User: The target is a bifunctional nuclease family protein from Planctomycetota.

Target sequence: MALVAAKLSKVMVLDNKTYHTIFIEEAGGAKRHFPIEIGLFEAVALIRKLDGEDTLRPMTHDLMQNVVSALGGSIKEVHITELKNATFFAEVVIETEDGEVTVDARPSDALVLAASAKVDLFVDDSVFQASMTV

Starting minibinder sequence: GRRVVLRAPVRRPSGVRARAEVRFDRRTGQFTLVLAYRHDGRSATLYVYDDDPIAPDAADAEQRRRASRLIDAALDFVEAELEREARR

The two are predicted to dock like this:
Amino acid sequence: MALVAAKLSKVMVLDNKTYHTIFIEEAGGAKRHFPIEIGLFEAVALIRKLDGEDTLRPMTHDLMQNVVSALGGSIKEVHITELKNATFFAEVVIETEDGEVTVDARPSDALVLAASAKVDLFVDDSVFQASMTV
Amino acid sequence: GRRVVLRAPVRRPSGVRARAEVRFDRRTGQFTLVLAYRHDGRSATLYVYDDDPIAPDAADAEQRRRASRLIDAALDFVEAELEREARR
Repeated sequence: MALVAAKLSKVMVLDNKTYHTIFIEEAGGAKRHFPIEIGLFEAVALIRKLDGEDTLRPMTHDLMQNVVSALGGSIKEVHITELKNATFFAEVVIETEDGEVTVDARPSDALVLAASAKVDLFVDDSVFQASMTV
Repeated sequence: GRRVVLRAPVRRPSGVRARAEVRFDRRTGQFTLVLAYRHDGRSATLYVYDDDPIAPDAADAEQRRRASRLIDAALDFVEAELEREARR
């Protein structure tokens, strides 16, 4: 596993589709990139967090972060770890008093949490290599 | 707030006809695009949020160059989506 720093580049929403596209881009080097398809709710949640808009009521991803904090942890970073059979896998890394805990997550949820918690995104190098499929 | 930096009609050899509007946020340096397009008698709208900012005080020419590149990228994406639909 060789994690590479990455960032969200674009969120693309087509009004006649049920799935939408985000582009993830390598932060340095060759600036490699790949698309991930996500649902409308996650796309809207992501845009709102990236745009810096806060709601008066916690959304689901805000609640997740609040629960982590209430238990004495904090979100440290998120990873996109694998592309297998056209499916992306992700994890959320949580720092606790007893060390790090990793939680499996859908890439869409991990990305919203990263934006909400303002933490870094990392992608395993193998994901960039494998994402050359169309 | 956000201001319009480029508004353009675009036609592509694919038959896509579009109207593009790119806005720039002088607080964050971020762009948004609304692309309303028609192809083969059908129409749709693409919304793009571009989270790759430039300097908020970047010159107008730089803003327009980035806006033009964003329009091209959005049209490439639309054409790829239309090709996927045609293969179904």

Advisor: Every structure and effect described here is predicted, with no measured binding data involved.

User: The binder's Leu46, on strand 4, rests against the target's Met12 and Leu14. How would you describe the impact of L46T on binding?

Advisor: Strongly negative, by prediction. Thr46 reaches Leu14 but not Met12, and the binder's Tyr37 loses Leu14. Thinner hydrophobic packing may contribute, though it need not be the whole explanation. The starting design remains the reference, the best so far.

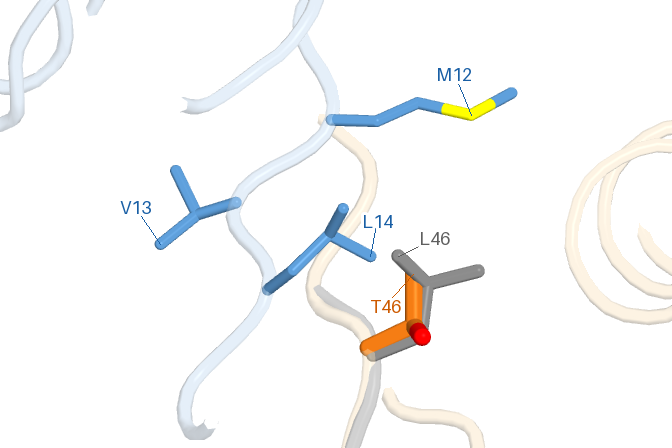
L46T near the target's Met12, Val13 and Leu14, with the old side chain gray, the new one orange and target residues blue. Each close-up shows one of several predicted models, with close polar atoms joined by dashes; the text counts only contacts that most of the models share.

User: Phe77, on the binder's helix, covers the target's Met12, Leu14, Thr21 and Phe23. Would F77Y make the binder better?

Advisor: Probably not; predicted binding looks unchanged. Tyr77 keeps those contacts and hydrogen-bonds to Thr21. The ring presumably does the work, while the hydroxyl only trades water for another partner.

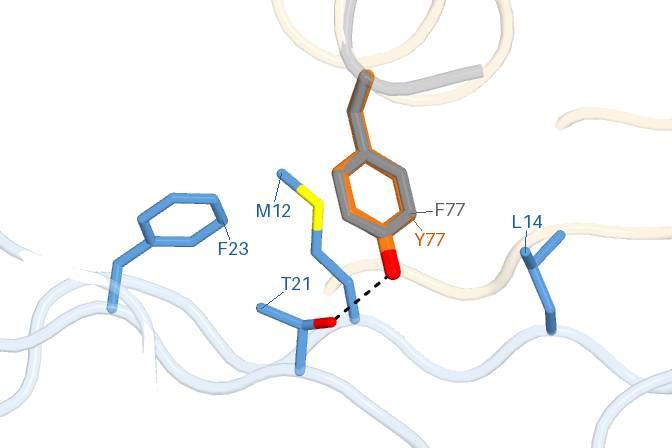
F77Y with the target's Met12, Leu14, Thr21 and Phe23.

User: Arg2, in a binder loop, forms a salt bridge with the target's Asp51. What happens to binding if we go with R2N?

Advisor: Nothing really; the prediction is roughly unchanged. Asn2 has no lasting contact with the target, so the bridge seems dispensable, perhaps because water competes for both charges.

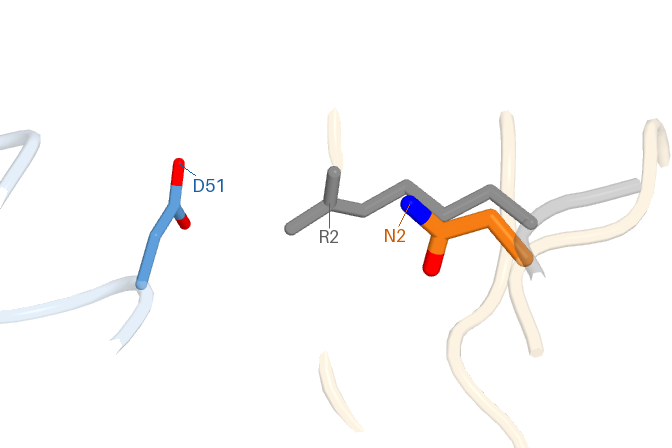
R2N and the target's Asp51.

User: Gln30, on binder strand 3, only grazes the target's Leu50. What is the impact of Q30K?

Advisor: Positive, according to the prediction. Lys30 donates a hydrogen bond to the backbone of Leu50. Its reach and positive charge may suit this helical stretch, next to the target's acidic Asp51. This mutant becomes the reference.

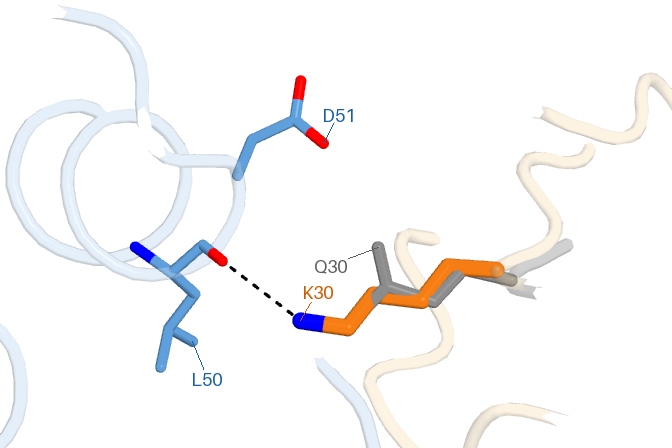
Q30K beside the target's Leu50 and Asp51.

User: The binder's Asp50, on strand 4, lies against the target's Lys10. Would D50E improve the binder?

Advisor: Probably not; modelled binding stays level. The longer Glu50 adds a salt bridge with Lys10, and the binder's Tyr49 gains a hydrogen bond to the target's Asp51. These polar gains may barely repay the cost of displacing water, and Asp50 stays.

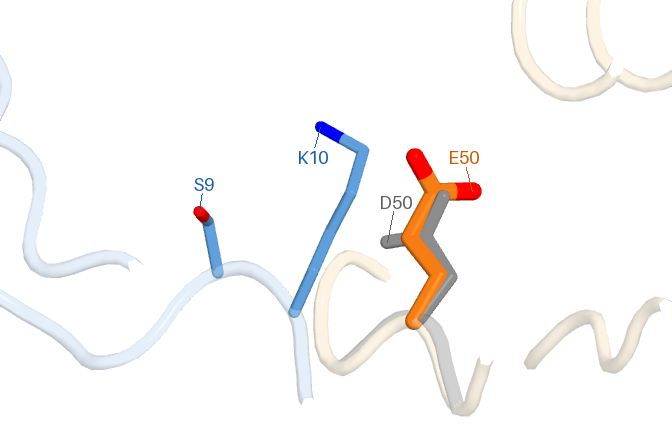
D50E with the target's Ser9 and Lys10.

User: What happens if the binder's Leu46, which touches the target's Met12 and Leu14, takes the mutation L46M?

Advisor: Predicted binding gets weaker. Met46 still touches both, but the binder's Phe77 loses Leu14. The flexible, unbranched chain may support the neighboring packing differently, so being hydrophobic is apparently not enough.

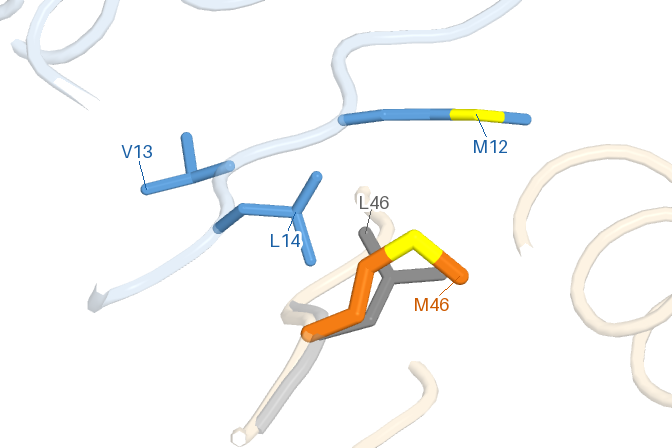
L46M near the target's Met12, Val13 and Leu14.

User: With Lys30 in place, the binder's Phe77 still covers the target's Met12, Leu14, Thr21 and Phe23. How would you describe the impact of F77Y now?

Advisor: Negligible, most likely, in the model. Tyr77 again keeps the packing and bonds to Thr21. The binder's Arg84 gains a salt bridge with the target's Glu37, while Lys30 loses its hydrogen bond. Either ring seems to serve, and Phe77 is kept.

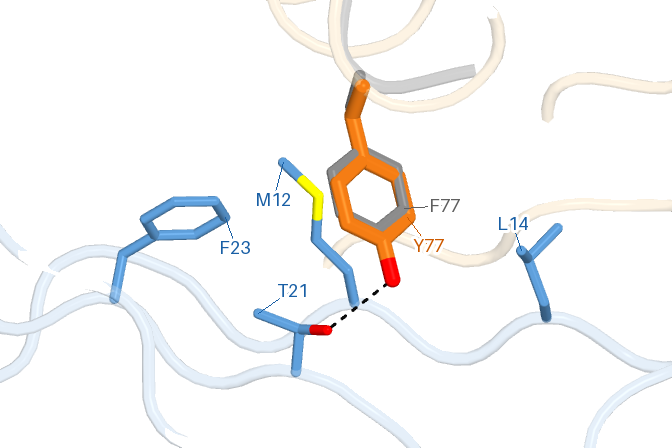
F77Y among the target's Met12, Leu14, Thr21 and Phe23.

User: The binder's own Asp51, in the loop after strand 4, pairs backbones with the target's Ser9 and touches its Leu50. Would D51L help?

Advisor: Probably not; it computes as unchanged. Leu51 retains those contacts and adds packing with Leu8 and Ser9. However, the binder's Val48 loses the target's Lys10 and Tyr49 loses Leu50, so the gains and losses may cancel.

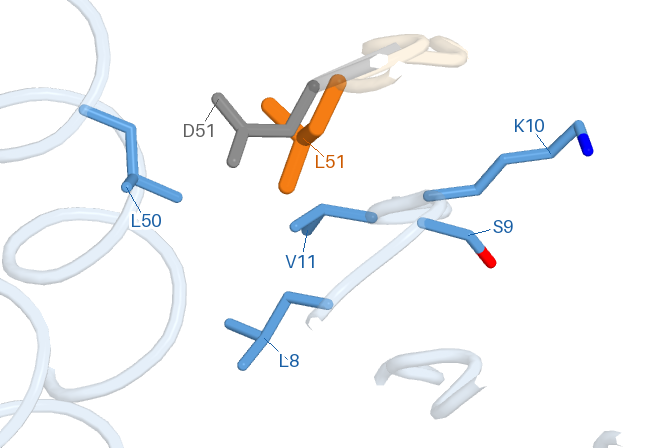
D51L with the target's Leu8, Ser9, Lys10, Val11 and Leu50.

User: Back at the binder's Leu46, against the target's Met12 and Leu14, what happens with L46N?

Advisor: Little change is predicted. Asn46 gives up Met12, keeps Leu14 and hydrogen-bonds to the backbone of the target's Asp15. Nearby, the binder's Thr45 loses its backbone pairing with Asp15, while Tyr47 gains packing with the target's Val13 and Ile47. These adjustments may compensate. Losing Met12 alone therefore cannot explain the threonine result.

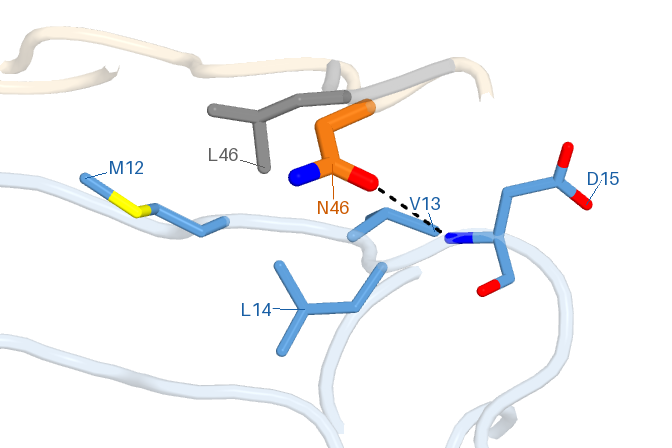
L46N beside the target's Met12, Val13, Leu14 and Asp15.

User: Asp25, on binder strand 2, sits near the like charge of the target's Asp51. What impact does D25R have?

Advisor: A negligible one, by prediction. Arg25 turns the repulsive pairing into a salt bridge, and the binder's Tyr49 gains a hydrogen bond to that aspartate's backbone. The original repulsion was probably mild.

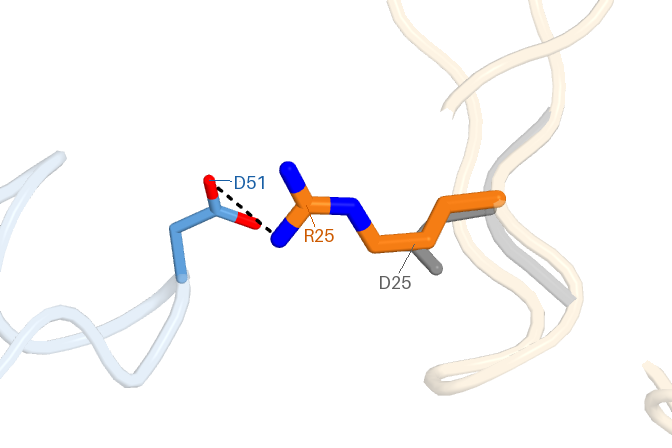
D25R and the target's Asp51.

User: Would L46G, removing the binder side chain that meets the target's Met12 and Leu14, make the binder better?

Advisor: Probably not; it looks unchanged in the model. Gly46 only brushes Val13 and Leu14. The binder's Tyr47 gains the target's Ile47, but Tyr37 loses Leu14 and Lys30 loses its hydrogen bond. The contacts don't explain why glycine is tolerated when threonine and methionine are not.

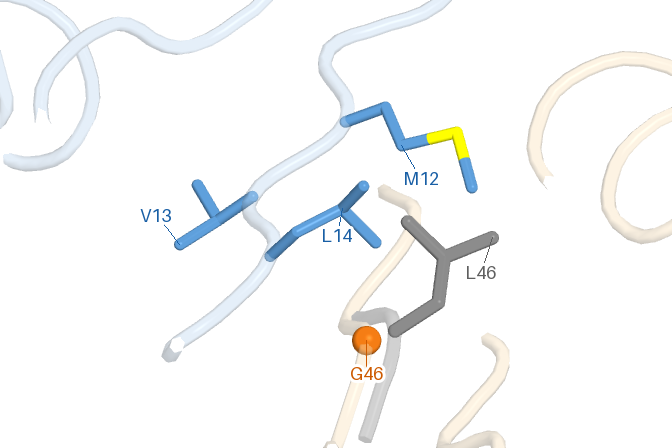
L46G near the target's Met12, Val13 and Leu14.

User: Tyr49, on binder strand 4, pairs backbones with the target's Val11 and leans on its Ile47, Leu50 and Asp51. What happens to binding with Y49M?

Advisor: The prediction is about the same, but the binder docks differently. Met49 pairs with Ser9 instead and touches Leu8, Ser9, Lys10 and Leu50. The ring may help set how the strands line up. Tyr49 stays.

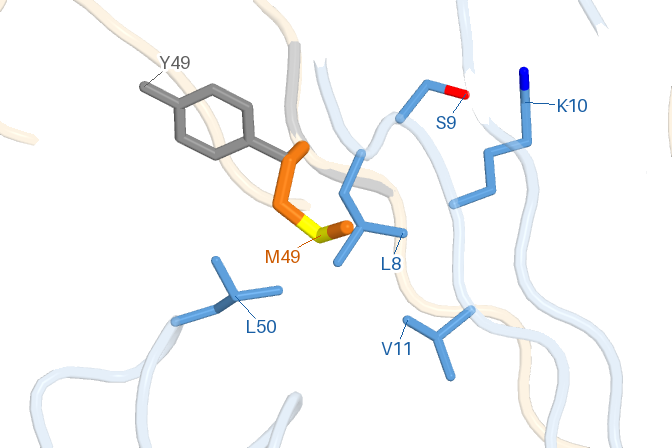
Y49M with the target's Leu8, Ser9, Lys10, Val11 and Leu50, the old binder overlaid on the new pose.

User: How would you describe the impact of D25N, neutralizing the binder's aspartate near the target's Asp51?

Advisor: Most likely negligible, as computed. Asn25 makes only glancing contact with that residue. Since negative, neutral and positive side chains fare alike, charge here seems to matter little.

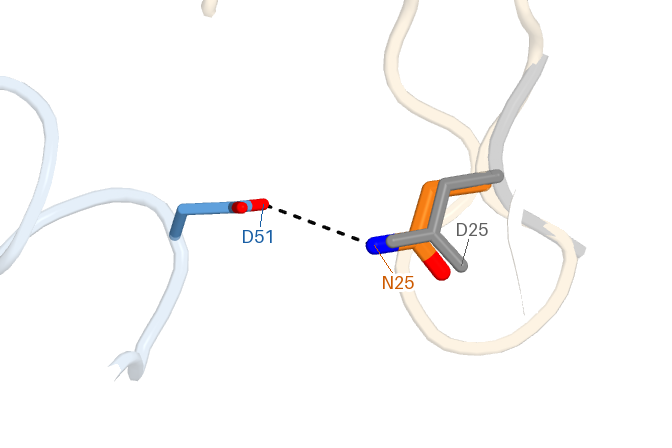
D25N beside the target's Asp51.

User: Would D51M be an improvement, where the binder's aspartate pairs with the target's Ser9 and touches Leu50?

Advisor: Probably not; predicted binding holds steady. Met51 keeps the pairing and spreads over Leu8, Ser9, Val11 and Leu50. As with leucine, the binder's Val48 loses Lys10 and Tyr49 loses Leu50, suggesting that packing is merely redistributed.

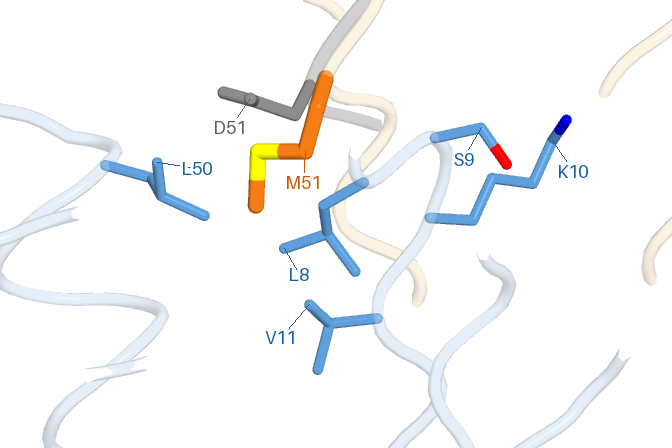
D51M with the target's Leu8, Ser9, Lys10, Val11 and Leu50.

User: What happens with F77M, replacing the binder's ring over the target's Met12, Leu14, Thr21 and Phe23?

Advisor: Modelled binding is roughly unchanged, although the binder moves. Met77 touches only Lys10 and Phe23, and Lys30 loses its hydrogen bond. New hydrogen bonds from the binder's Ser43 to the target's Asp15 may offset that. The ring seems to matter more for placement than for predicted strength.

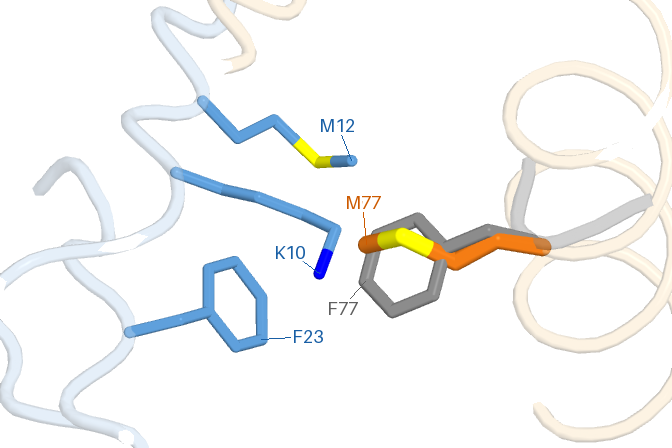
F77M with the target's Lys10, Met12 and Phe23, the old binder overlaid on the new pose.

User: And the impact of L46W, where the binder's leucine meets the target's Met12 and Leu14?

Advisor: Strongly negative, the prediction says. The binder adopts another orientation, with Trp46 against Lys10, Met12 and Phe23. The indole is probably too bulky for the original arrangement.

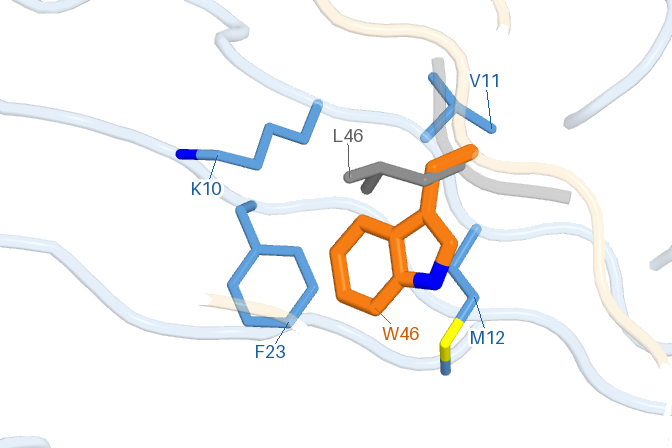
L46W with the target's Lys10, Val11, Met12 and Phe23, the old binder overlaid on the new pose.

User: The binder's Asp51 pairs with the target's Ser9 and touches Leu50. Would D51N make the binder better?

Advisor: Probably, yes; predicted binding improves. Asn51 keeps both contacts, nestles against Leu8 and hydrogen-bonds to its backbone. The binder's Tyr49 also gains a hydrogen bond to the target's Asp51. Leucine and methionine remove the charge too, without benefit, so the likely advantage is a compact amide that can donate a hydrogen bond. This mutant becomes the reference.

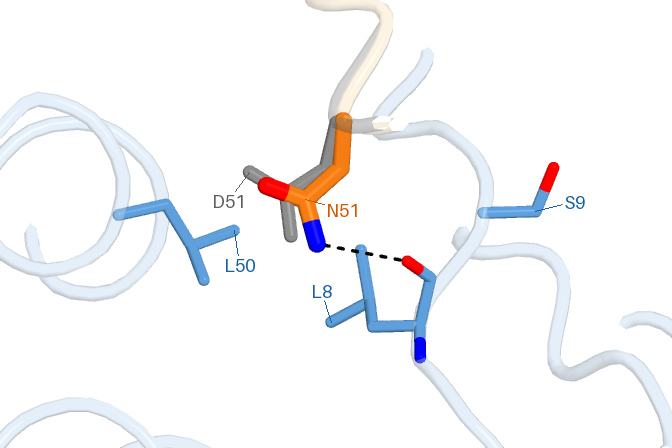
D51N with the target's Leu8, Ser9 and Leu50.

User: Which design is best overall?

Advisor: Q30K/D51N, which is predicted to bind far better than the start, with a confidently modelled interface.

Final sequence: GRRVVLRAPVRRPSGVRARAEVRFDRRTGKFTLVLAYRHDGRSATLYVYDNDPIAPDAADAEQRRRASRLIDAALDFVEAELEREARR

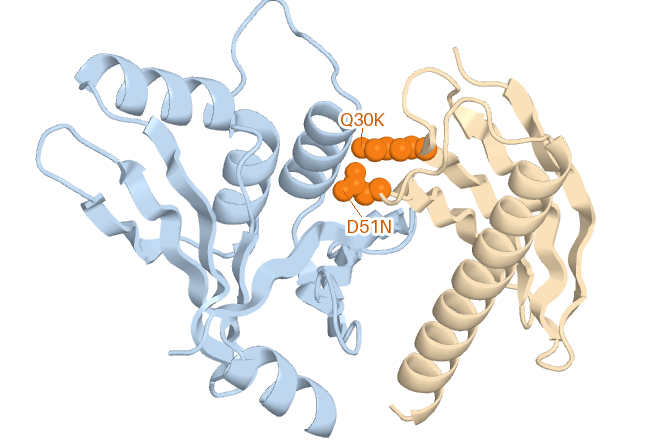
The final complex, with the target pale blue, the binder pale orange and the mutated side chains as orange spheres.

User: What does this target want from a binder?

Advisor: The predictions favor a strand running along the target's own, with binder residues 45, 47, 49 and 51 pairing backbones with Asp15, Val13, Val11 and Ser9. Beside it, the binder's Leu46 and an aromatic ring at 77 cover the hydrophobic patch around the target's Met12 and Leu14, while Tyr49 meets the target's helix. Methionine at 49 or 77 gives similar predicted binding but alters the docking.

The predicted gains come from hydrogen-bond donors that reach the target's backbone: lysine at binder position 30 for Leu50, and asparagine at 51 for Leu8. Extra hydrophobic bulk at 51 brings no computed benefit, nor do added salt bridges at 25 or 50. At 46, the predictions favor keeping leucine, tolerate asparagine and glycine, and argue against methionine and especially threonine or tryptophan.